# Design review: a nanobody against bacterial single-stranded DNA-binding protein

The target is a bacterial single-stranded DNA-binding protein, which coats and protects exposed DNA during replication and repair.

Target sequence: MLNKAMLIGRLGAAPEIRYTQSGIPVATFQIATNERWTNKDGGKEERTEWHRIVVWNQLAEICEKHLNKGKLVYIEGPIRTREYQDKEGNTKRITEVVARNMQMLDRAGDGRKEEVPPPAEDDIPF

Starting nanobody: QVQLQESGGGLVQAGGSLRLSCAAAGRTSSLKSMGWFRQAPGKEREFVGTMFLSLDSTYYADSVKGRFIISRDNAKNTVYLQMNSLKPEDTAVYYCAANEGYSTEREYYDYWGQGTQVTVSS

Modelled complex:
């Protein structure tokens, strides 16, 4: 069986790091990927897809220390879909990539500023 | 373009200690993770511990946590595995491994040493 996503994208905001009750670090962030195409009327279309990344243990601390808004990264790891209840008690579904490998792809000194819409902000348990 | 060479393996009595060394040569500036895996006879190669070089931070498998310590000497491009309170279950071939990204998973380690045997007698 194989479960692996491979993504290259830019962070929408700096990673958020939190700790479990037992002290295990977990970092979360979103990366954007862009897709462009020509529709049937000849018009140009573009879509931005946001991917929620979850990182555990020491790799979480590496991500928090070295990644920031706009950073270009390679992320590889399994896809996980789970349910949770929001603050109003509604059941929601979330799809995440649990990063097992991360590489930074920006050159040193590449200070590219990219306009990225803010990600949705709910308290999502991990 | 990176070569890894382990040393320090051998026979040791249960409860004893042993220190392994891994020297890296070649284009070592690209490395982000350097660590240790081991393979016991008839078993899969398993993660022991790694150092994320940018922060000098370490991460260990639960089976060795508290007994094994990874350290390094930046001037010599060498990573060490200090193994304390050794058990017969620690008997394995120990491999040094390195990666240009940040990972603890075997499949993401691109550079490997040839291994050094550690045998812990009861």
């Amino acid at each position: 069986m194989l479960n692996k996503a491979m993504l290259i994208g830019r962070l929408g905001a700096a990673p958020e790091i939190r700790y479990t009750q037992s002290g295990i670090p977990v970092a979360t962030f979103q990366i954007a990927t862009n897709e462009r195409w020509t529709n049937k009327d000849g018009g140009k279309e573009e879509r931005t897809e946001w991917h929620r990344i979850v990182v555990w243990n020491q790799l979480a601390e590496i991500c928090e220390k070295h990644l920031n808004k706009g950073k270009l990264v390679y992320i590889e790891g399994p896809i996980r879909t789970r349910e949770y209840q929001d603050k109003e008690g509604n059941t929601k579904r979330i799809t995440e990539v649990v990063a097992r490998n991360m590489q930074m792809l920006d050159r040193a000194g590449d200070g590219r500023k990219e306009e990225v819409p803010p990600p949705a902000e709910d308290d999502i348990p991990f | 373009q990176v070569q890894l060479q382990e040393s320090g393996g051998g026979l040791v009595q249960a409860g004893g200690s042993l220190r392994l060394s891994c020297a890296a040569a070649g284009r070592t500036s690209s490395l982000k993770s350097m660590g240790w895996f081991r393979q016991a006879p008839g078993k899969e190669r398993e993660f022991v511990g790694t150092m994320f070089l940018s922060l000098d931070s370490t991460y260990y498998a639960d089976s060795v946590k508290g007994r094994f310590i990874i350290s390094r000497d930046n001037a010599k491009n060498t990573v060490y595995l200090q193994m304390n309170s050794l058990k017969p279950e620690d008997t394995a071939v120990y491999y040094c491994a390195a990666n240009e990204g940040y990972s603890t998973e075997r499949e993401y380690y691109d550079y490997w040493g040839q291994g050094t045997q550690v045998t812990v007698s009861s």

The site has a helical part (target Gln58, Leu59, Ile62, Lys65 and His66), met mainly by the binder's CDR2 loop, and a strand part (target Glu76 and Arg100 to Met104), met mainly by CDR3. Numbering is sequential along each chain, not an antibody scheme, and all substitutions are in the binder. Every structure and outcome here comes from a predictive model, and real binding may differ.

## CDR3 between the helix and the strand

Trial 1 combines Phe52Ile, Thr58Asp and Tyr102Thr. Binder Phe52 rests on target Gln58 and Ile62, and binder Thr58 grazes that glutamine. Binder Tyr102 lies against target Leu59, Ile62, Met102 and Met104, and its backbone hydrogen-bonds to that of Met102. Predicted binding is weaker than for the starting design, which remains the current lead. The model finds no reliable placement, possibly because two aromatic rings are lost from a largely hydrophobic surface.

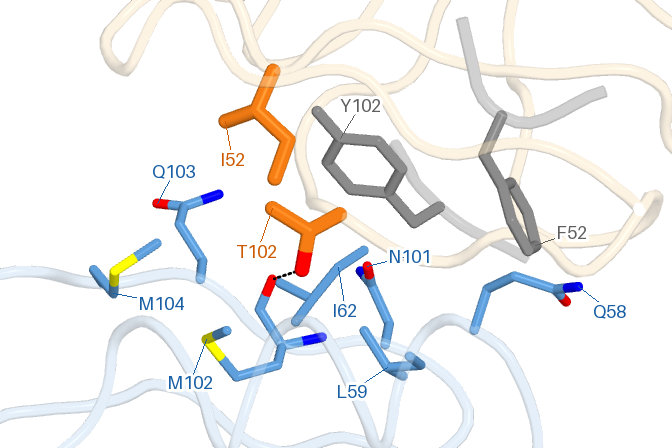
Tyr102Thr and Phe52Ile near target Gln58, Ile62 and Met102, with old side chains gray, new ones orange and target residues blue. Only one of the repeated predictions is pictured each time, with dashes for its possible hydrogen bonds; the text goes by what most predictions agree on, which may be fewer bonds.

Trial 2 makes Tyr102Phe alone, removing the hydroxyl from the ring on that hydrophobic patch. Predicted affinity is about the same. Phenylalanine keeps the backbone pairing and both target methionines, and adds a backbone hydrogen bond to target Asn101. Its contacts with target Leu59 and Ile62 lapse, and binder Phe52 leaves target Gln58. The hydroxyl appears dispensable, but the substitution is not carried forward.

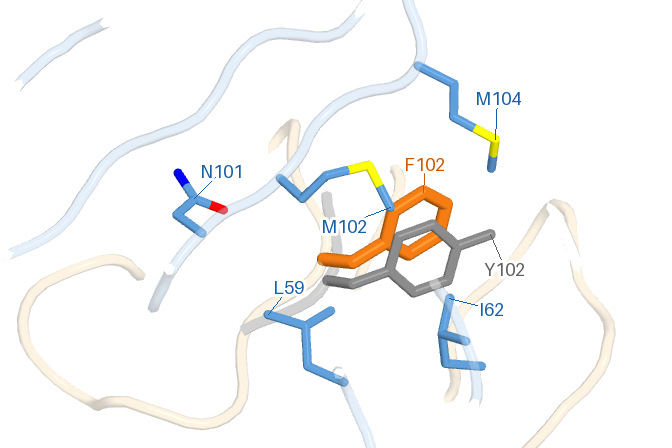
Tyr102Phe beside target Asn101, Met102 and Met104.

Trial 3 joins Tyr102Phe with Ser54Tyr and Gly101Ser. Binder Ser54 hydrogen-bonds to target His66, while binder Gly101 brushes target Asn101, Met102 and Gln103. By the model, this variant is less likely to bind, and its position is uncertain. Since Tyr102Phe is neutral alone, the added substitutions are the likelier cause.

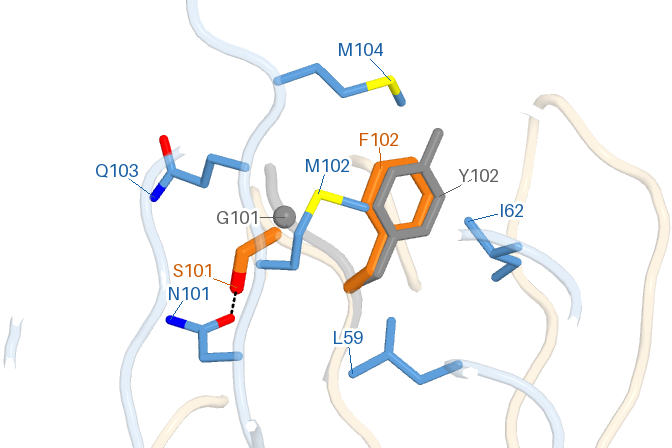
Tyr102Phe and Gly101Ser along target Asn101 to Met104.

Trial 4, Asn99Asp, puts a negative charge on a binder residue lightly touching target Asn101. Predicted affinity is lower. No dependable complex emerges, but the two side chains are similar in shape, so the charge or the lost hydrogen-bond donor probably matters.

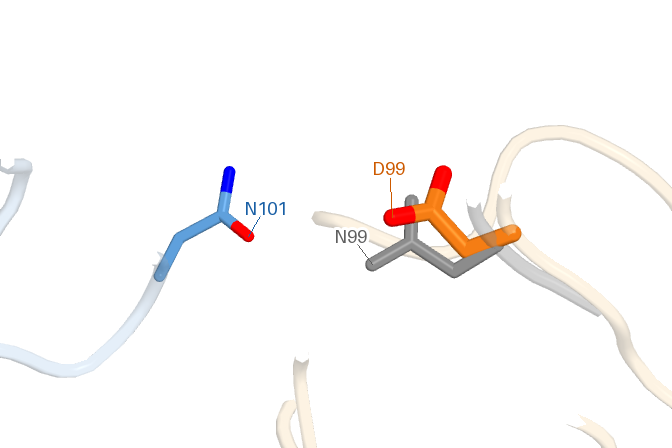
Asn99Asp near target Asn101, overlaid on the current lead's pose.

## The CDR2 face and neighbouring CDR3 positions

Trial 5 makes Ser54Leu, Thr58Asp and Tyr102Trp, altering the binder's partner for target His66, its light contact with target Gln58 and its ring on the hydrophobic patch. The design is predicted to bind more weakly. Its contacts cannot be assigned; a lost hydrogen bond, a new charge or the larger ring could each contribute.

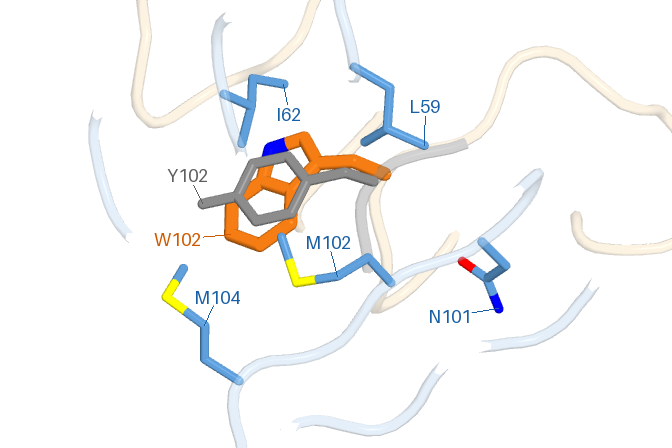
Tyr102Trp among target Leu59, Ile62, Met102 and Met104.

Trial 6 brings together Phe52Lys, Leu55Tyr and Thr104Trp. The original residues lean on target Gln58 and Ile62, meet target Ile62 and Lys65, and skim target Arg100, respectively. Predicted binding is weaker, with no settled arrangement. Lysine plausibly suits the nonpolar target Ile62 poorly, though either new aromatic could also crowd the interface.

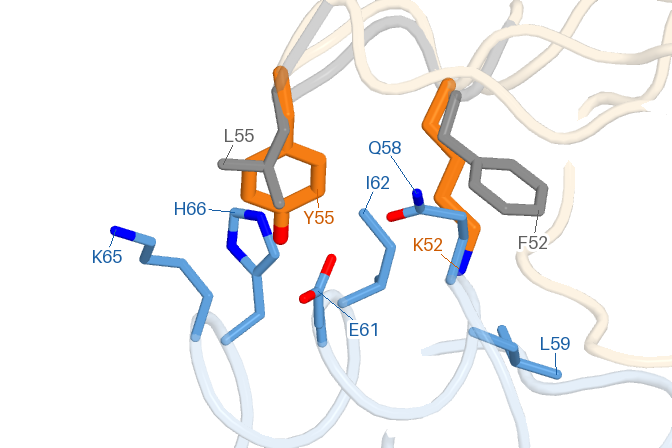
Leu55Tyr and Phe52Lys near target Gln58, Ile62 and Lys65, overlaid on the current lead's pose.

## The charged edge

Trial 7, Glu105Ser, shortens a binder side chain lying along target Arg100. The model rates this design less likely to bind and cannot place it reliably. Serine presumably lacks the reach and negative charge that complement arginine.

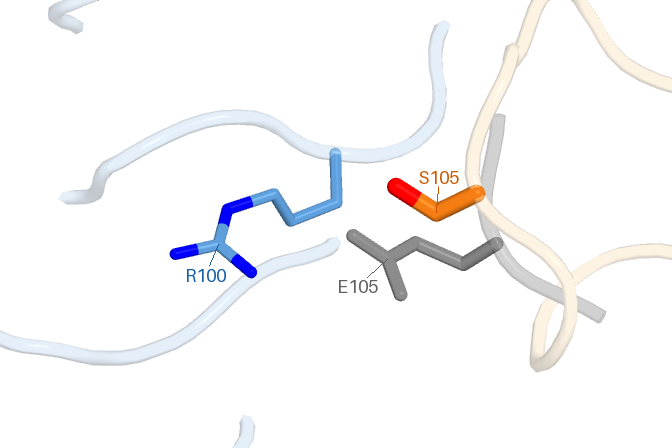
Glu105Ser beside target Arg100.

Trial 8, Glu107Gln, neutralizes the binder's side of a salt bridge with target Lys4. Predicted binding is essentially unchanged, and the current lead keeps its glutamate. Glutamine makes no lasting target contact, suggesting that the bridge adds little, as is common where water competes for the charges.

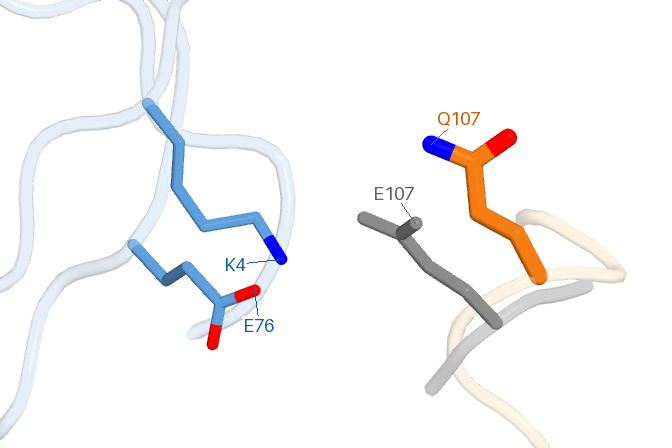
Glu107Gln near target Lys4 and Glu76.

## The hydrophobic patch and its flanks

Trial 9, Tyr102Lys, replaces the ring against target Leu59, Ile62 and both methionines with a flexible, charged chain. Predicted affinity is lower. There is no clear bound geometry, but placing a charge among these nonpolar groups is likely costly.

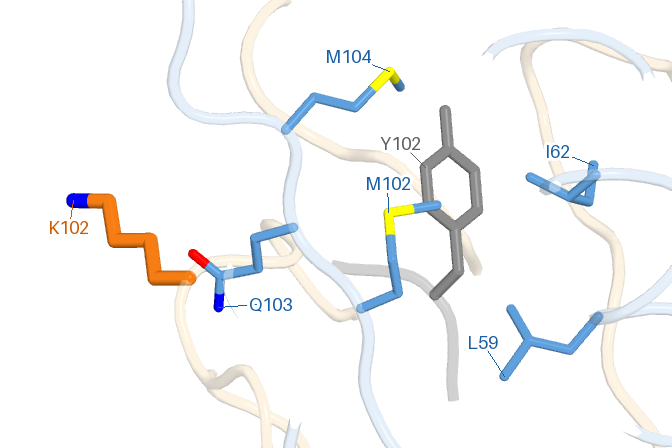
Tyr102Lys by target Leu59, Ile62 and Met102, overlaid on the current lead's pose.

Trial 10 combines Tyr59Trp, Gly101Ala and Tyr102Phe. Binder Tyr59 sits against target Gln58, while the other two positions face the strand and patch. The variant is predicted to bind more weakly, and its placement is unresolved. With phenylalanine tolerated alone, extra bulk at binder position 59 or 101 is a reasonable suspect.

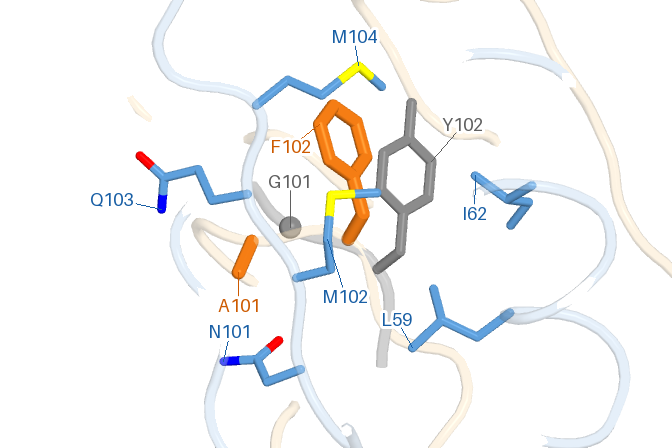
Tyr102Phe and Gly101Ala beside target Asn101 to Met104.

Trial 11 makes Thr58Pro, Gly101Tyr and Tyr102Leu, changing the glancing contacts with target Gln58 and the strand, along with the ring on the patch. Binding is less likely, by the model. Without a trustworthy complex, proline's backbone constraint, the loss of glycine and leucine's fit cannot be told apart.

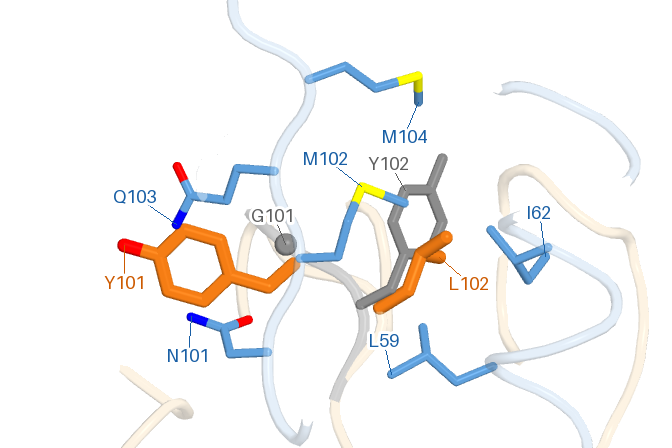
Tyr102Leu and Gly101Tyr near target Ile62 and Asn101 to Met104, overlaid on the current lead's pose.

Trial 12 introduces Gly101Phe, Glu105Tyr and Tyr108Glu. Binder Gly101 skirts the strand, binder Glu105 meets target Arg100, and binder Tyr108 covers target Glu76, Arg100 and Asn101. Predicted binding is weaker, with no definite contacts. Repulsion from target Glu76 is one possible cause, alongside lost glycine flexibility and removal of the acid at binder position 105.

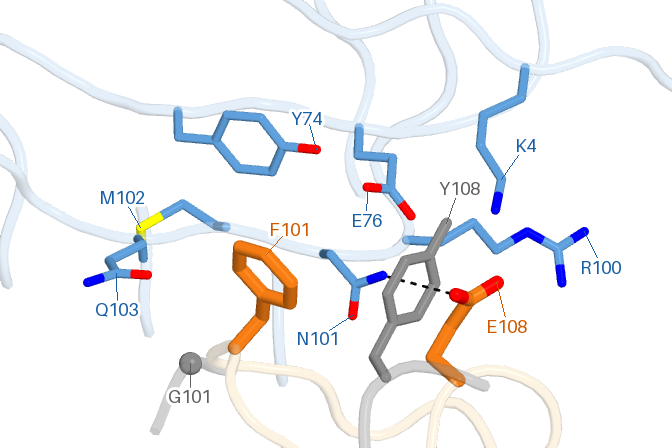
Tyr108Glu and Gly101Phe near target Glu76, Arg100 and Asn101.

Trial 13 makes Thr58Ser, Tyr102Trp and Glu105Gln, at binder positions facing target Gln58, the patch and target Arg100. Predicted affinity is lower, and the binder has no assured placement. Both tryptophan variants at binder position 102 fare poorly, but neither isolates it, and here a charge is also lost.

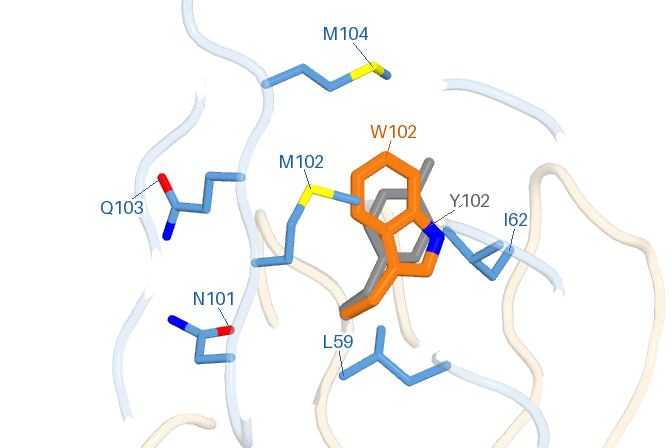
Tyr102Trp against target Leu59, Ile62, Met102 and Met104.

Trial 14 combines Tyr102Ile, Tyr108Phe and Asp110Lys. The first tyrosine occupies the patch, the second covers target Glu76, Arg100 and Asn101, and the aspartate has no persistent target contact. This design is predicted to bind more tightly and becomes the current lead.

Binder Ile102 keeps the packing and backbone pairing with target Met102 and adds a backbone hydrogen bond to target Asn101. Binder Phe108 retains the tyrosine's partners, while binder Lys110 makes no regular contact. Elsewhere, binder Leu55 reaches target Met104, binder Glu100 gains a backbone hydrogen bond to target Gln103, and binder Phe52 leaves target Gln58. A compact hydrophobic residue may let CDR3 settle along the strand, but no single substitution can take the credit.

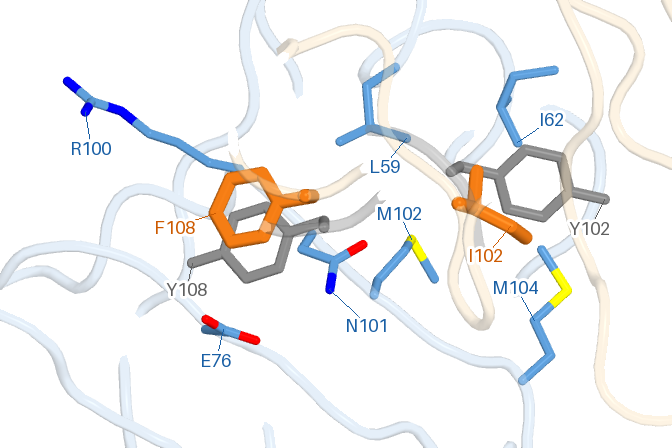
Tyr102Ile and Tyr108Phe with target Glu76, Arg100, Asn101 and Met102.

## The helix and the adjoining strand

Trial 15, Tyr59Ala, trims the binder ring on target Gln58 to a methyl group. Predicted affinity is far higher, and this becomes the current lead. Alanine still touches target Gln58, and binder framework residue Tyr60 gains a backbone hydrogen bond to it. Removing bulk probably lets the backbone approach, which also fits the weaker prediction for the Tyr59Trp combination.

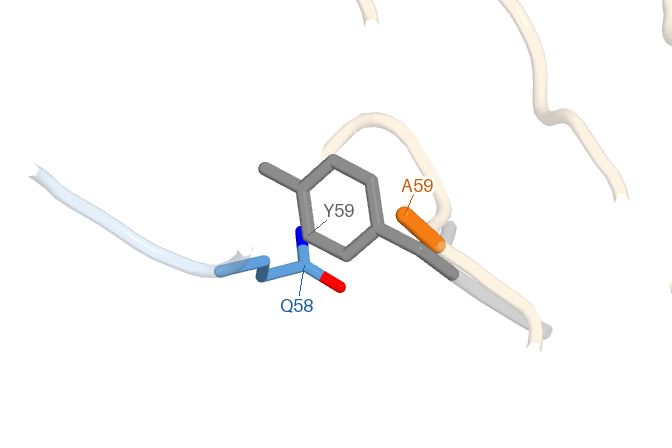
Tyr59Ala beside target Gln58.

Trial 16 makes Phe52Tyr, Ile102Gln and Glu105Thr. In the current lead, binder Phe52 touches target Ile62, binder Ile102 meets both target methionines, and binder Glu105 forms a salt bridge with target Arg100. The model finds this variant far less likely to bind and gives it no firm position. A polar group in the patch and the lost salt bridge are both plausible causes.

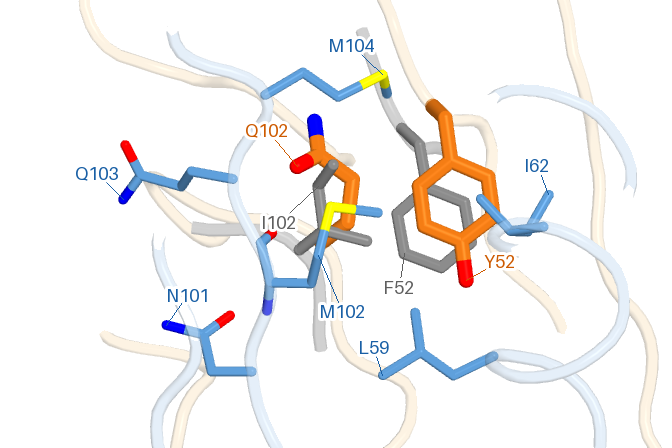
Ile102Gln and Phe52Tyr near target Ile62, Met102 and Met104.

Trial 17 combines Phe52Tyr, Leu55Phe and Ser57Asp. Binder Phe52 rests on target Ile62 and binder Leu55 on target His66 and Met104, while binder Ser57 grazes target Ile62, Lys65 and His66. Predicted binding is much weaker. Yet both new rings keep the old partners, binder Phe55 adds target Ile62, and binder Ile102 reaches target Leu59. Binder Asp57 also forms a salt bridge with target Lys65 and a hydrogen bond with target His66. These contacts do not explain the result.

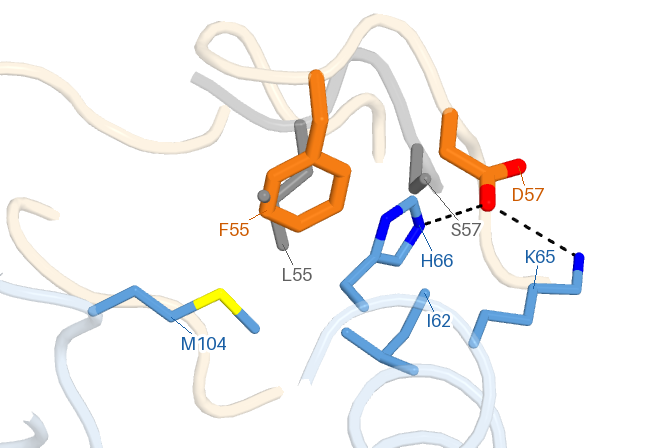
Leu55Phe and Ser57Asp with target Ile62, Lys65, His66 and Met104.

## The whole interface

The best design comes from trial 15 and carries Tyr59Ala, Tyr102Ile, Tyr108Phe and Asp110Lys. Its modelled interface is well defined, and its predicted binding is far stronger than the starting design's.

Final sequence: QVQLQESGGGLVQAGGSLRLSCAAAGRTSSLKSMGWFRQAPGKEREFVGTMFLSLDSTAYADSVKGRFIISRDNAKNTVYLQMNSLKPEDTAVYYCAANEGISTEREFYKYWGQGTQVTVSS

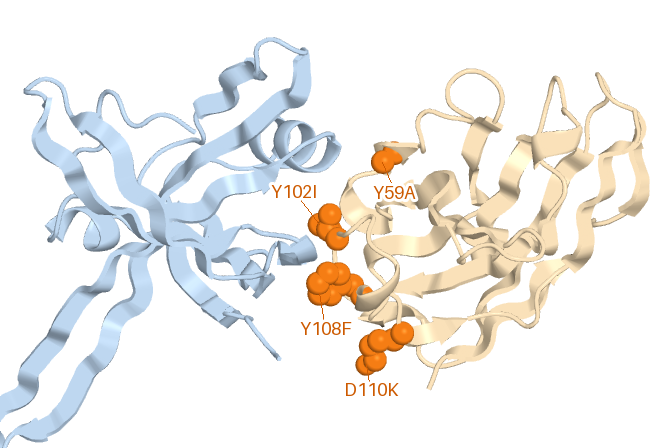
The final complex, with the target pale blue, the binder pale orange and side chains changed from the start as orange spheres.

Along the strand, the predictions favor a CDR3 held by hydrogen bonds involving backbone atoms, from binder Glu100, Ile102 and Ser103 to target Arg100 through Gln103. Binder position 102 suits a hydrophobic side chain against the methionines: isoleucine in the best design, with tyrosine and phenylalanine comparable to each other. They also favor binder Asn99, which now hydrogen-bonds to target Asn101, and binder Glu105 beside target Arg100. An aromatic ring at binder position 108 covers target Glu76, Arg100 and Asn101.

On the helical side, the predictions favor binder Phe52 against target Ile62, binder Leu55 against target His66 and Met104, and a small residue at binder position 59 next to target Gln58.

They disfavor lysine at binder position 102, aspartate at 99 and serine at 105. On the evidence of combinations only, they also argue against replacing binder Gly101 or Phe52, putting other polar residues at 102, or placing an acid at 108.